The target was a short-chain dehydrogenase from Alphaproteobacteria.

Target sequence: MKRHMGKRILITGAANGIGRATAAFFAKEGAALYLIDLPGKGLVDVAQQLSAEAKISFKEVSVTDEEGISQAVEEMVAAMGGIDGVVNSAGIVAVEPALDSSIETFRQVIEINLTGTWIVCRAAARKMATNGGGSIVNISSVYGFQGAPNRTAYCASKGGVANLTESLAVEWGPLGVRVNSVAPTGTRTPMVQRLIDSGLYNEEAVSRRTPLRRLAEPEEIAAACAFLISDESSMVTGHHLPVDGGWLANGYIM

Starting minibinder sequence: SDDDFEDLEEAYNKGDDDYEVFLKYLKKILKKKMKKKKDLDDDDFKKIAKEMLRNFGFYVDDGALDGIDMDKLVELAKKMYEEINK

The predicted pose of the binder on its target:
């Protein structure tokens, strides 16, 4: 089934990790893609690789650069005729005890993860509202719903993304724009695999906390995003879809 | 700093993957500490590992650092220190 043939999808954080896997997934399903990431992340190489399979445009710009994002959206509309979907995957983390963290670090994590998501949502929704609607997927995290030590800014930002998703879904429903989140758990990206191979990543401990007893694969996150972008989810909005192997459902201590 | 960031951008442009960039950044932090202190101790290596985790999450996907074993990262920093001093 080619659920995304002819769809035009904007993806942030597309140079690596979940964003890259999501871009590859949609390319195989026939979508046209506009890819965004920071300079120096290898986005140009990713775009070149995917151009063999799909129509690809891209821009190296921060999600926090409102003017740059507005320009990217205008470029996408000009090149592709509109926007049908958005996947907001750009994000950062700072791992440090709260008592050792600076307000500057806290603000930066909030600015990229939360404000950046809001900036992209708004820019895209303005075009979607006048083009028959669309679907936005925000990548949150299991840590948007449960806390973790040493990640206070991250948890706050992802909790904010979750509730922002609900607010925008309610507000933009009459405009035909659906807004949902996907909440991943530990995911076997290429970086994570290198850390496992080098002995720096405790895969067993992370997997033990997960009822399905393994890390997610990036393609599993991408598949959830693809469902939420597709017409098959046409009555789904304001929803948080955990792709976490049951992590959030499990309150059992034994 | 700005200089450290520019070096990391160049490594990505040359095709280094995220893990190779991770190792290069750890090595840079280590060398800066060595310029300020002749002999590093266990507390120094712990601080180096903490600085690595605080700062490197700005360069990789946000979930990559969740499962890192701090004791192993400290061990890696110590091994790099020994290799530099050979």
């Amino acid at each position: 089934m080619k659920r995304h043939m002819g769809k035009r999808i904007l993806i942030t954080g597309a140079a690596n990790g979940i964003g890259r896997a999501t871009a590859a997934f949609f390319a195989k399903e026939g979508a046209a893609l506009y890819l965004i990431d920071l300079p120096g992340k290898g986005l140009v190489d990713v775009a070149q690789q995917l151009s063999a399979e799909a129509k690809i445009s891209f821009k190296e710009v921060s999600v926090t650069d409102e003017e740059g994002i507005s320009q990217a959206v205008e470029e996408m509309v000009a090149a592709m005729g509109g926007i049908d979907g958005v996947v907001n995957s750009a994000g950062i983390v700072a791992v440090e005890p709260a008592l050792d963290s600076s307000i500057e670090t806290f603000r930066q994590v909030i600015e990229i993860n939360l404000t950046g998501t809001w900036i992209v949502c708004r820019a895209a929704a303005r075009k979607m509202a006048t083009n028959g609607g669309g679907s936005i997927v925000n990548i949150s995290s299991v840590y948007g719903f449960q806390g973790a030590p040493n990640r206070t800014a991250y948890c706050a930002s992802k909790g904010g993304v979750a509730n922002l998703t609900e607010s925008l879904a309610v507000e933009w429903g009459p405009l035909g724009v659906r807004v949902n989140s996907v909440a991943p758990t530990g995911t076997r990206t290429p970086m994570v695999q290198r850390l496992i191979d080098s002995g720096l990543y405790n895969e067993e401990a992370v997997s033990r906390r997960t009822p399905l007893r393994r890390l997610a694969e990036p393609e599993e996150i991408a598949a959830a995003c693809a469902f939420l972008i597709s017409d098959e989810s046409s009555m789904v909005t304001g929803h948080h879809l955990p792709v976490d192997g049951g992590w959030l459902a499990n309150g059992y201590i034994m | 700093s700005d200089d450290d960031f520019e070096d990391l951008e160049e490594a990505y442009n040359k095709g280094d993957d995220d893990y190779e960039v991770f190792l290069k950044y750890l090595k840079k932090i280590l060398k800066k500490k060595m310029k300020k202190k002749k002999d590093l101790d266990d507390d120094d290596f712990k601080k180096i590992a903490k600085e690595m985790l605080r700062n490197f999450g700005f360069y990789v996907d946000d979930g990559a650092l969740d499962g890192i074993d701090m004791d192993k990262l400290v061990e890696l920093a110590k091994k790099m220190y020994e290799e530099i001093n050979k």

No experiments stand behind the structures or binding outcomes described here; all are computed predictions.

## Mutant 1: D18K and Y59W

Under the binder substitutions D18K and Y59W, predicted affinity for the target went down. D18, in the binder's second helix, had rested against target M191. K18 lay against target N16 instead, close to target K41, where like charges may have repelled. W59, in the third helix, touched that same lysine but lacked Y59's backbone hydrogen bond to it. The starting design remained the best design so far.

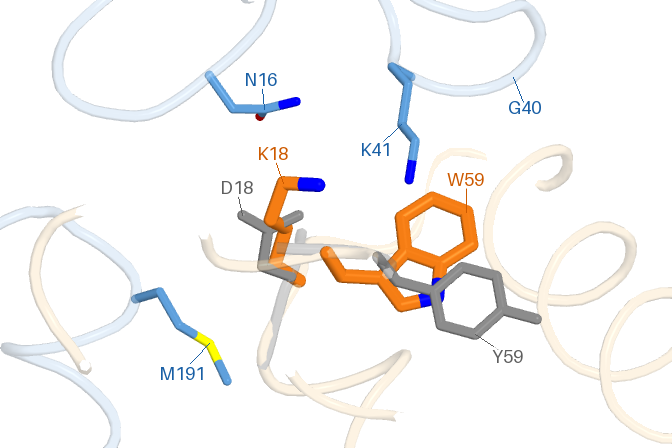
D18K and Y59W near target N16, K41 and M191, with old side chains in gray, new ones in orange and target residues in blue. The close-ups each come from a single predicted structure, whose polar contacts are dashed; the text follows the consensus of the predictions, so the two can differ.

## Mutant 2: Y19E and D69M

In the Y19E and D69M variant, the binder's predicted hold was far weaker, and no reliable bound structure emerged. Y19 had lain across target R194, L195 and S198, hydrogen bonding to the serine, and glutamate would poorly replace that broad ring. Binder loop residue D69 had bonded to target L200 through the backbone, which methionine could also do. That made Y19E the likelier cause, and neither substitution was kept.

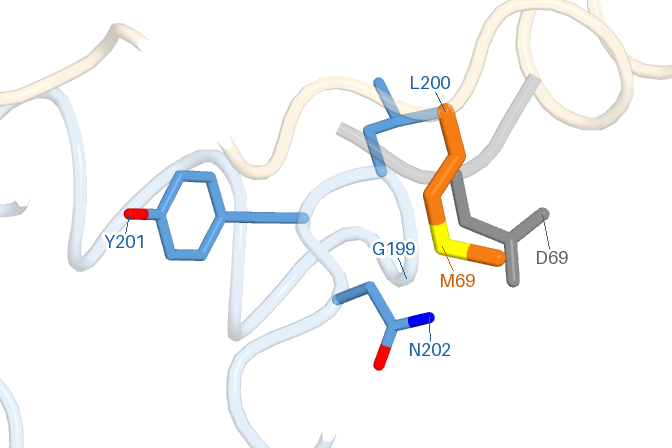
D69M beside target G199, L200, Y201 and N202.

## Mutant 3: D61S, G63S and M70E

Think of D61S, G63S and M70E as a neutral set for predicted binding. In the binder's loop, D61 had sat against target G17, which S61 only grazed. S63 brushed target I18 and V192, where glycine had made no lasting contact. Position 70, in the fourth helix, engaged the target in neither form. Little changed at the interface, and the starting design stayed.

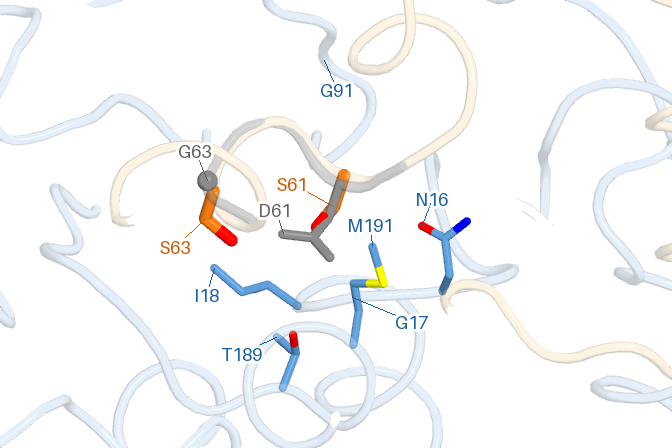
D61S and G63S near target N16, G17 and I18.

## Mutant 4: D18L, G67F and D69N

The D18L, G67F and D69N changes seemed to do almost nothing to predicted binding. F67 kept glycine's backbone bond to target N202 and set its ring among target Y143, G186, Y201, V206 and W247, a largely nonpolar pocket. N69 added a hydrogen bond to target N202. However, L18 scarcely reached target M191, and binder D66 lost its hydrogen bond to target Y143. Gains and losses may have cancelled, and the mutant was set aside.

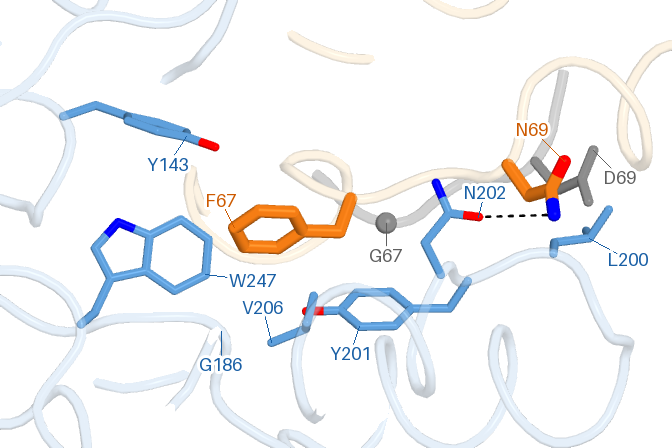
G67F and D69N among target Y143, L200, Y201, N202 and W247.

## Mutant 5: F58R and D69N

Under F58R and D69N, predicted binding was better. Like the phenylalanine before it in the third helix, R58 lay against target I92 and Q108, but it also hydrogen bonded to Q108. Arginine's long stem and polar tip plausibly suited this mixed surface. N69 simply preserved the backbone bond to target L200, while binder L53 and R54 gained backbone bonds to target V95. Neither substitution was tested alone, and both entered the best design so far.

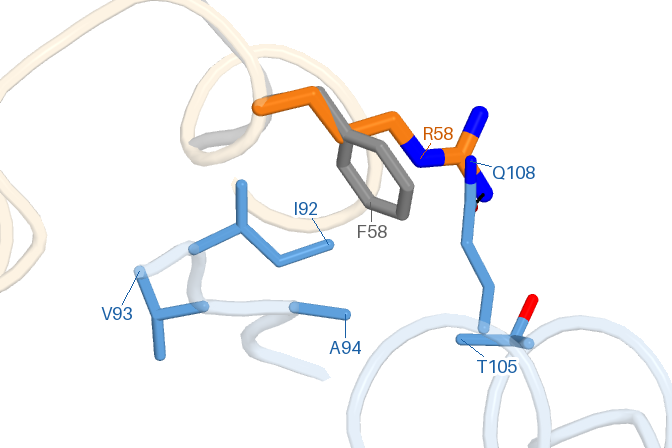
F58R beside target I92 and Q108.

## Mutant 6: F56D, D62W and G67T

Checked in silico, F56D, D62W and G67T looked like a severe downgrade, leaving no trustworthy binding arrangement. Binder D62 had nestled against target G91, I92 and Y154, with a hydrogen bond to Y154 and a salt bridge to K158. Bulky tryptophan probably could not fit or replace those polar links. F56 had only skimmed target M191 and G67 had bonded to target N202, but changing them may also have disturbed the binder's shape. All were dropped.

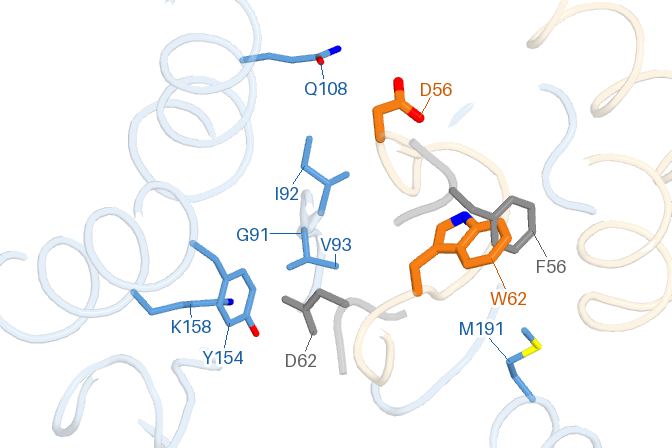
D62W and F56D laid onto the earlier design's pose, near target I92, Y154, K158 and M191.

## Mutant 7: D17L and Y19F

Under D17L and Y19F, predicted affinity fell sharply. Binder loop residue D17 had formed a salt bridge with target R194, whereas uncharged L17 leaned on target M191. F19 stayed against target R194 and S198 but exchanged L195 for L200. The backbone bonds to target V95 also disappeared. Losing the charge pair was a plausible cause, though not an isolated one, and the pair was discarded.

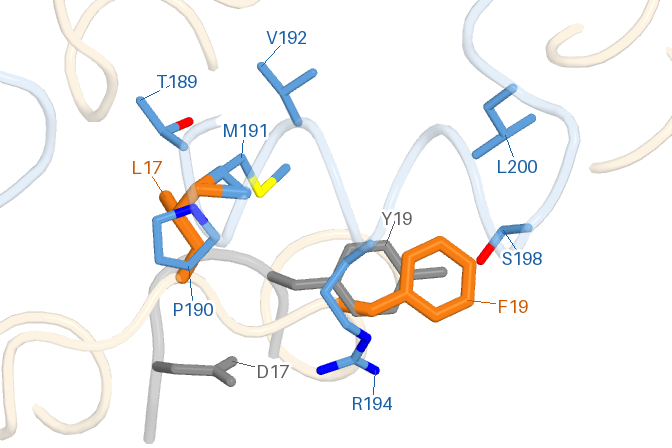
Y19F and D17L near target M191, R194, S198 and L200.

## Mutant 8: D18P and L53K

In the D18P and L53K variant, the binder's predicted hold was weaker, and it sat differently on the target. P18 added target P190 and R194 to the existing M191 contact. K53, however, lost both the nonpolar contact and the backbone bond that leucine had made with target V95. A charged side chain probably suited that valine poorly, although proline may have contributed to the shift. Neither was retained.

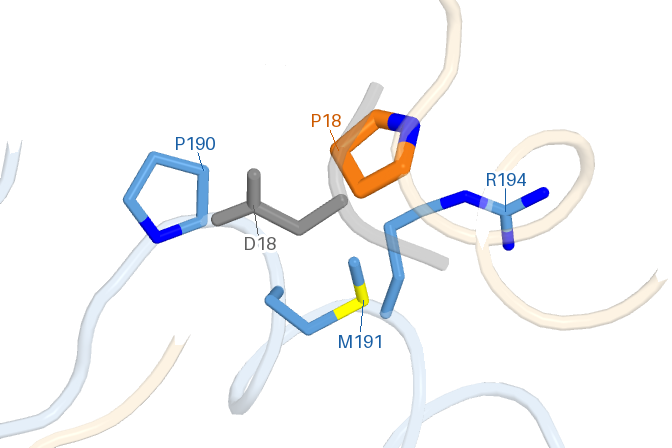
D18P beside target P190, M191 and R194, with the old binder laid onto the new pose.

## Mutant 9: F22M and R58Q

Think of F22M and R58Q as a predicted downgrade. F22, in the second helix, had covered target M191, L195 and L200, but M22 reached only the first two. Q58 still touched target I92 and hydrogen bonded to Q108, yet no longer packed against that glutamine. Backbone bonds to target V93 and V95 vanished too. The smaller side chains may have fitted less snugly, and mutant 5 remained the best design so far.

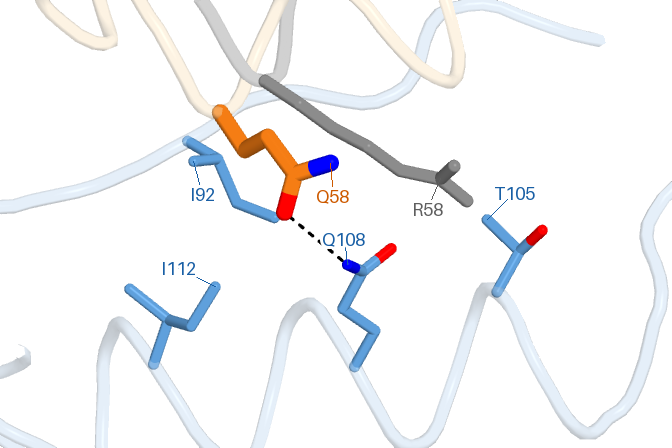
R58Q near target I92, T105 and Q108.

## Mutant 10: A64Y and I68V

The A64Y and I68V changes in the binder's loop seemed to hurt predicted binding. Y64 kept alanine's contact with target M191, reached T189 and hydrogen bonded to the backbone of G17. Meanwhile, the shorter V68 only brushed target L195, on which isoleucine had rested, and the backbone bonds to target V95 were lost. The tyrosine's extra contacts apparently did not compensate, and both substitutions were dropped.

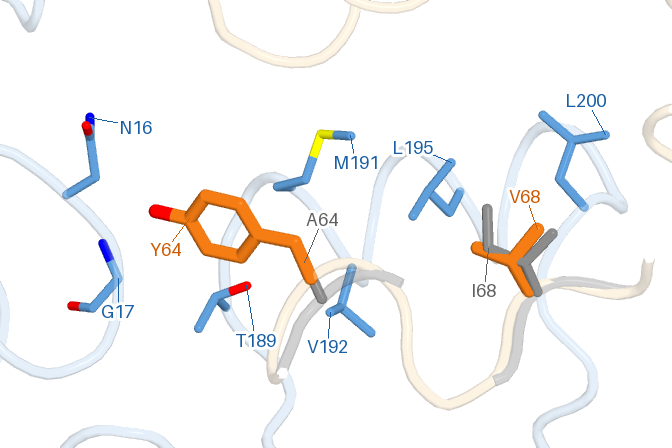
A64Y and I68V near target G17, T189, M191 and L195.

## Mutant 11: F22I and N69Q

Under F22I and N69Q, predicted binding was far worse, with no dependable model of the complex. Isoleucine, shorter and branched near the backbone, may have failed to span target M191, L195 and L200 as F22 had. N69 had bonded to target L200 through its backbone, so lengthening it offered no obvious explanation. Neither was carried forward.

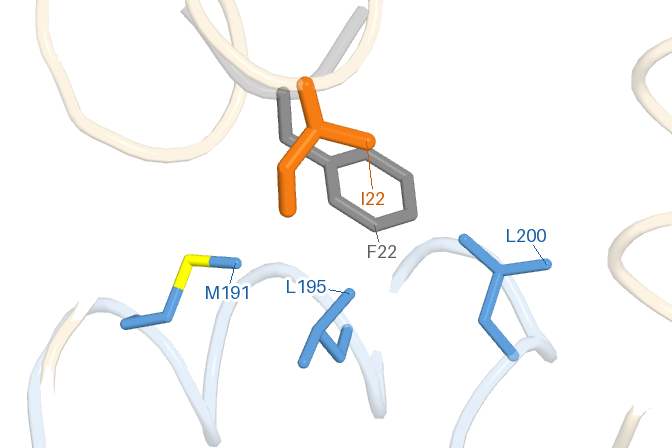
F22I facing target M191, L195 and L200.

## Mutant 12: L65R, I68L and K72N

Checked in silico, L65R, I68L and K72N looked like a major downgrade, and the binder found no convincing placement. L65 had lain just within reach of target R151, so arginine there could have introduced repulsion. I68 and the fourth helix's K72 had rested on target L195 and L200, respectively, and reshaping both may have loosened that patch. The causes could not be separated, and the mutant was rejected.

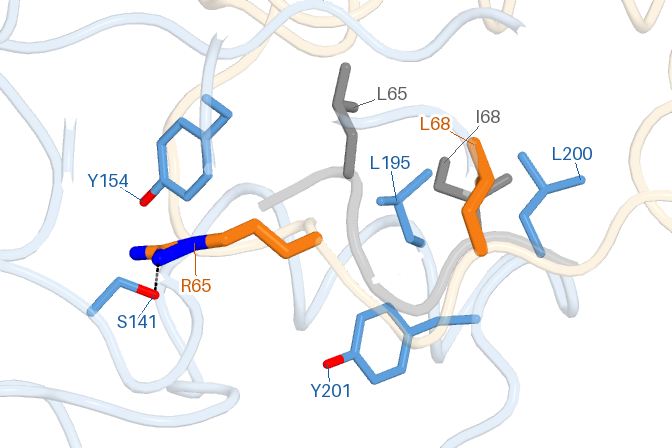
L65R and I68L near target Y154, L195 and L200.

## Mutant 13: D18E and K50Y

Under D18E and K50Y, predicted affinity went up. The longer E18 kept the contact with target M191 and reached target N16 to form a hydrogen bond. In the third helix, K50 had merely grazed target V95, whereas Y50 lay against target E96 and P97 and hydrogen bonded to N150. Aromatic rings often sit well on proline. Binder E20 also gained a salt bridge to target R194. Either substitution could have helped, and both joined the best design so far.

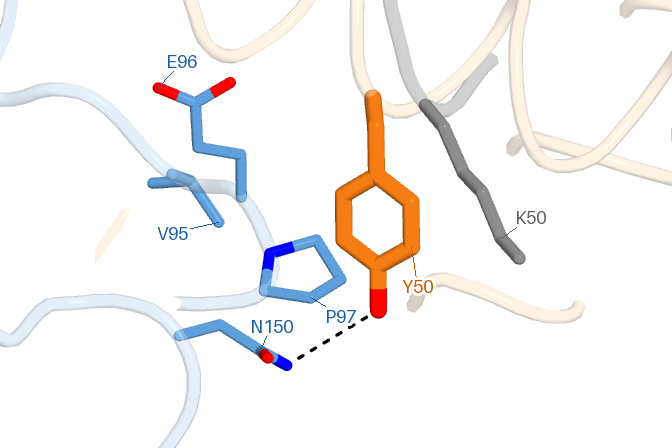
K50Y beside target V95, E96, P97 and N150.

## Mutant 14: F22L and Y50L

In the F22L and Y50L variant, the binder's predicted hold was weaker. L22 made only glancing contact with target M191 and L195 and missed L200. L50 retained target P97 but lost E96 and the hydrogen bond to N150. Leucine kept the nonpolar character at both sites but seemingly lacked the rings' reach, and the aromatics stayed.

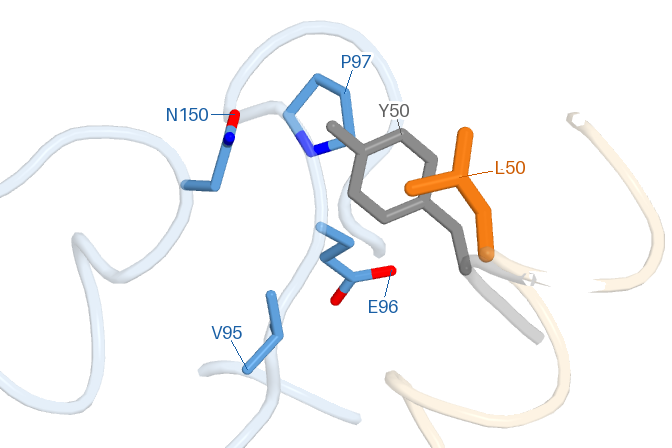
Y50L beside target E96, P97 and N150.

## Mutant 15: Y19F and G67F

Think of Y19F and G67F as roughly neutral for predicted binding. F19 lost tyrosine's hydrogen bond to target S198 but kept its other contacts and added target L200. F67 again filled the pocket by target Y143 and W247 without a net gain. Since Y19F was tolerated here, D17L became the stronger suspect in mutant 7, although F67 could have masked a cost. The best design so far did not change.

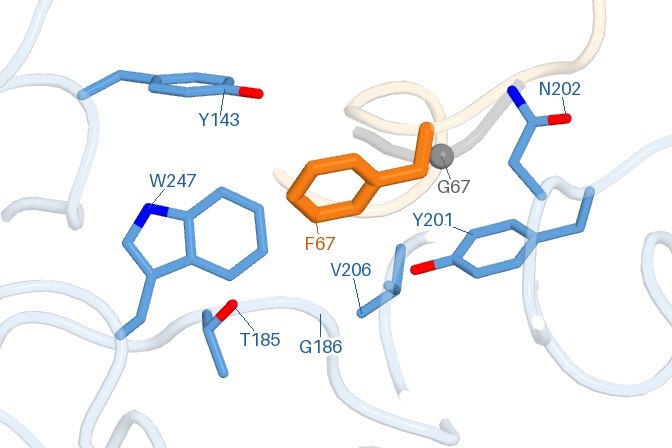
G67F among target Y143, G186, Y201, V206 and W247.

## Mutant 16: D66L, G67F and M70E

The D66L, G67F and M70E changes seemed to help predicted binding. D66 had by now only weak contacts, whereas L66 settled against target Y143, R151 and Y154, beside F67 in its pocket. Unlike methionine, E70 engaged the target, touching V95, hydrogen bonding to N150 and forming a salt bridge with R151.

G67F and M70E had each appeared in neutral mutants, so the combination may have mattered. Leucine suited the neighboring tyrosines, and removing D66's charge may have left target R151 free for E70. All three entered the best design so far.

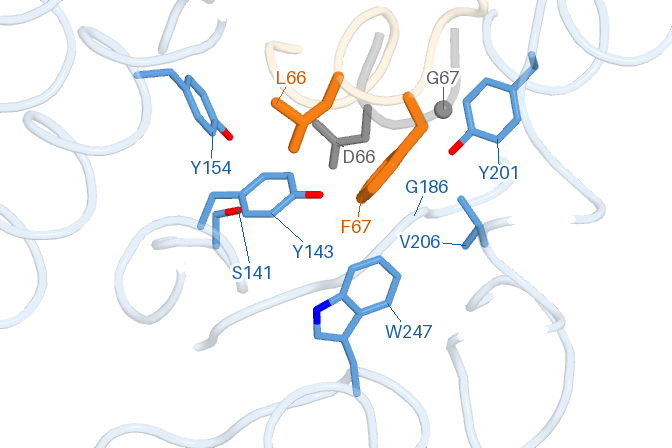
G67F and D66L among target Y143, Y154, Y201 and W247.

## Mutant 17: E9Q and D62Q

Under E9Q and D62Q, predicted binding was essentially unaffected. Q9, in the first helix, touched target G40 more lightly than glutamate had. Q62 replaced the salt bridge to target K158 with a hydrogen bond, kept the bond to Y154 and added one to the backbone of S89. The site apparently accepted a neutral polar group, but neither substitution was adopted.

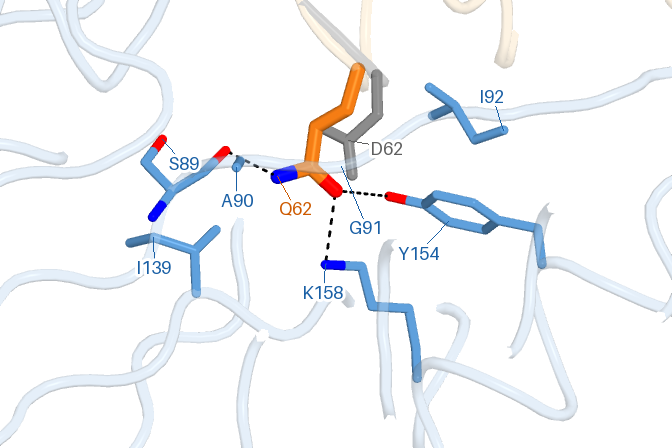
D62Q near target S89, I92, Y154 and K158.

## What the target wanted

Mutant 16 was the best design overall, with far better predicted binding than the start and a confidently modelled interface. It carried D18E, K50Y, F58R, D66L, G67F, D69N and M70E.

Final sequence: SDDDFEDLEEAYNKGDDEYEVFLKYLKKILKKKMKKKKDLDDDDFKKIAYEMLRNFGRYVDDGALLFINEDKLVELAKKMYEEINK

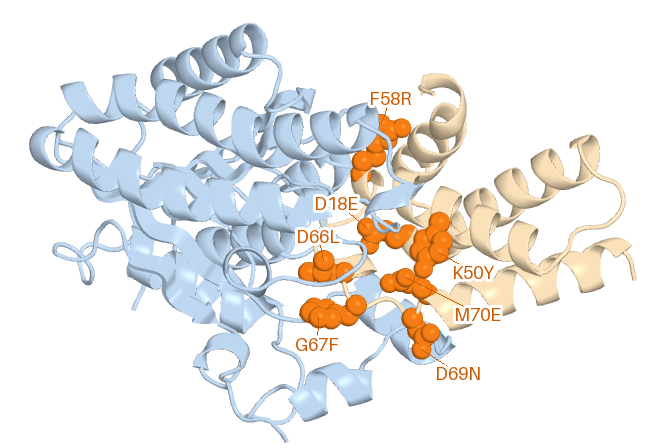
The final complex, with the target in pale blue, the binder in pale orange and side chains that differ from the start as orange spheres.

Every mutant combined substitutions, so preferences at single positions remained inferences. In the binder's loop, the predictions favored aspartate or glutamine at 62 for target Y154 and K158. They also favored nonpolar L66 and F67 around target Y143, together with E70 facing target R151. N69 bonded to target L200 and N202, with I68 and K72 also resting on L200.

Along the target's M191 to S198 stretch, the predictions favored aromatic binder residues at 19 and 22, an acid at 17 for target R194, and glutamate at 18 reaching target N16. On the binder's third helix, they favored tyrosine at 50 by target P97 and N150, leucine at 53 by target V95, and arginine at 58 by target I92.

The substitutions to avoid, judging from mutants with weaker predicted binding, were those that removed the rings at binder positions 19, 22 or 50, took the charge from 17, reshaped I68, crowded 62 with tryptophan, or placed positive charge at 18, 53 or 65. Extra contacts alone did not guarantee a better prediction.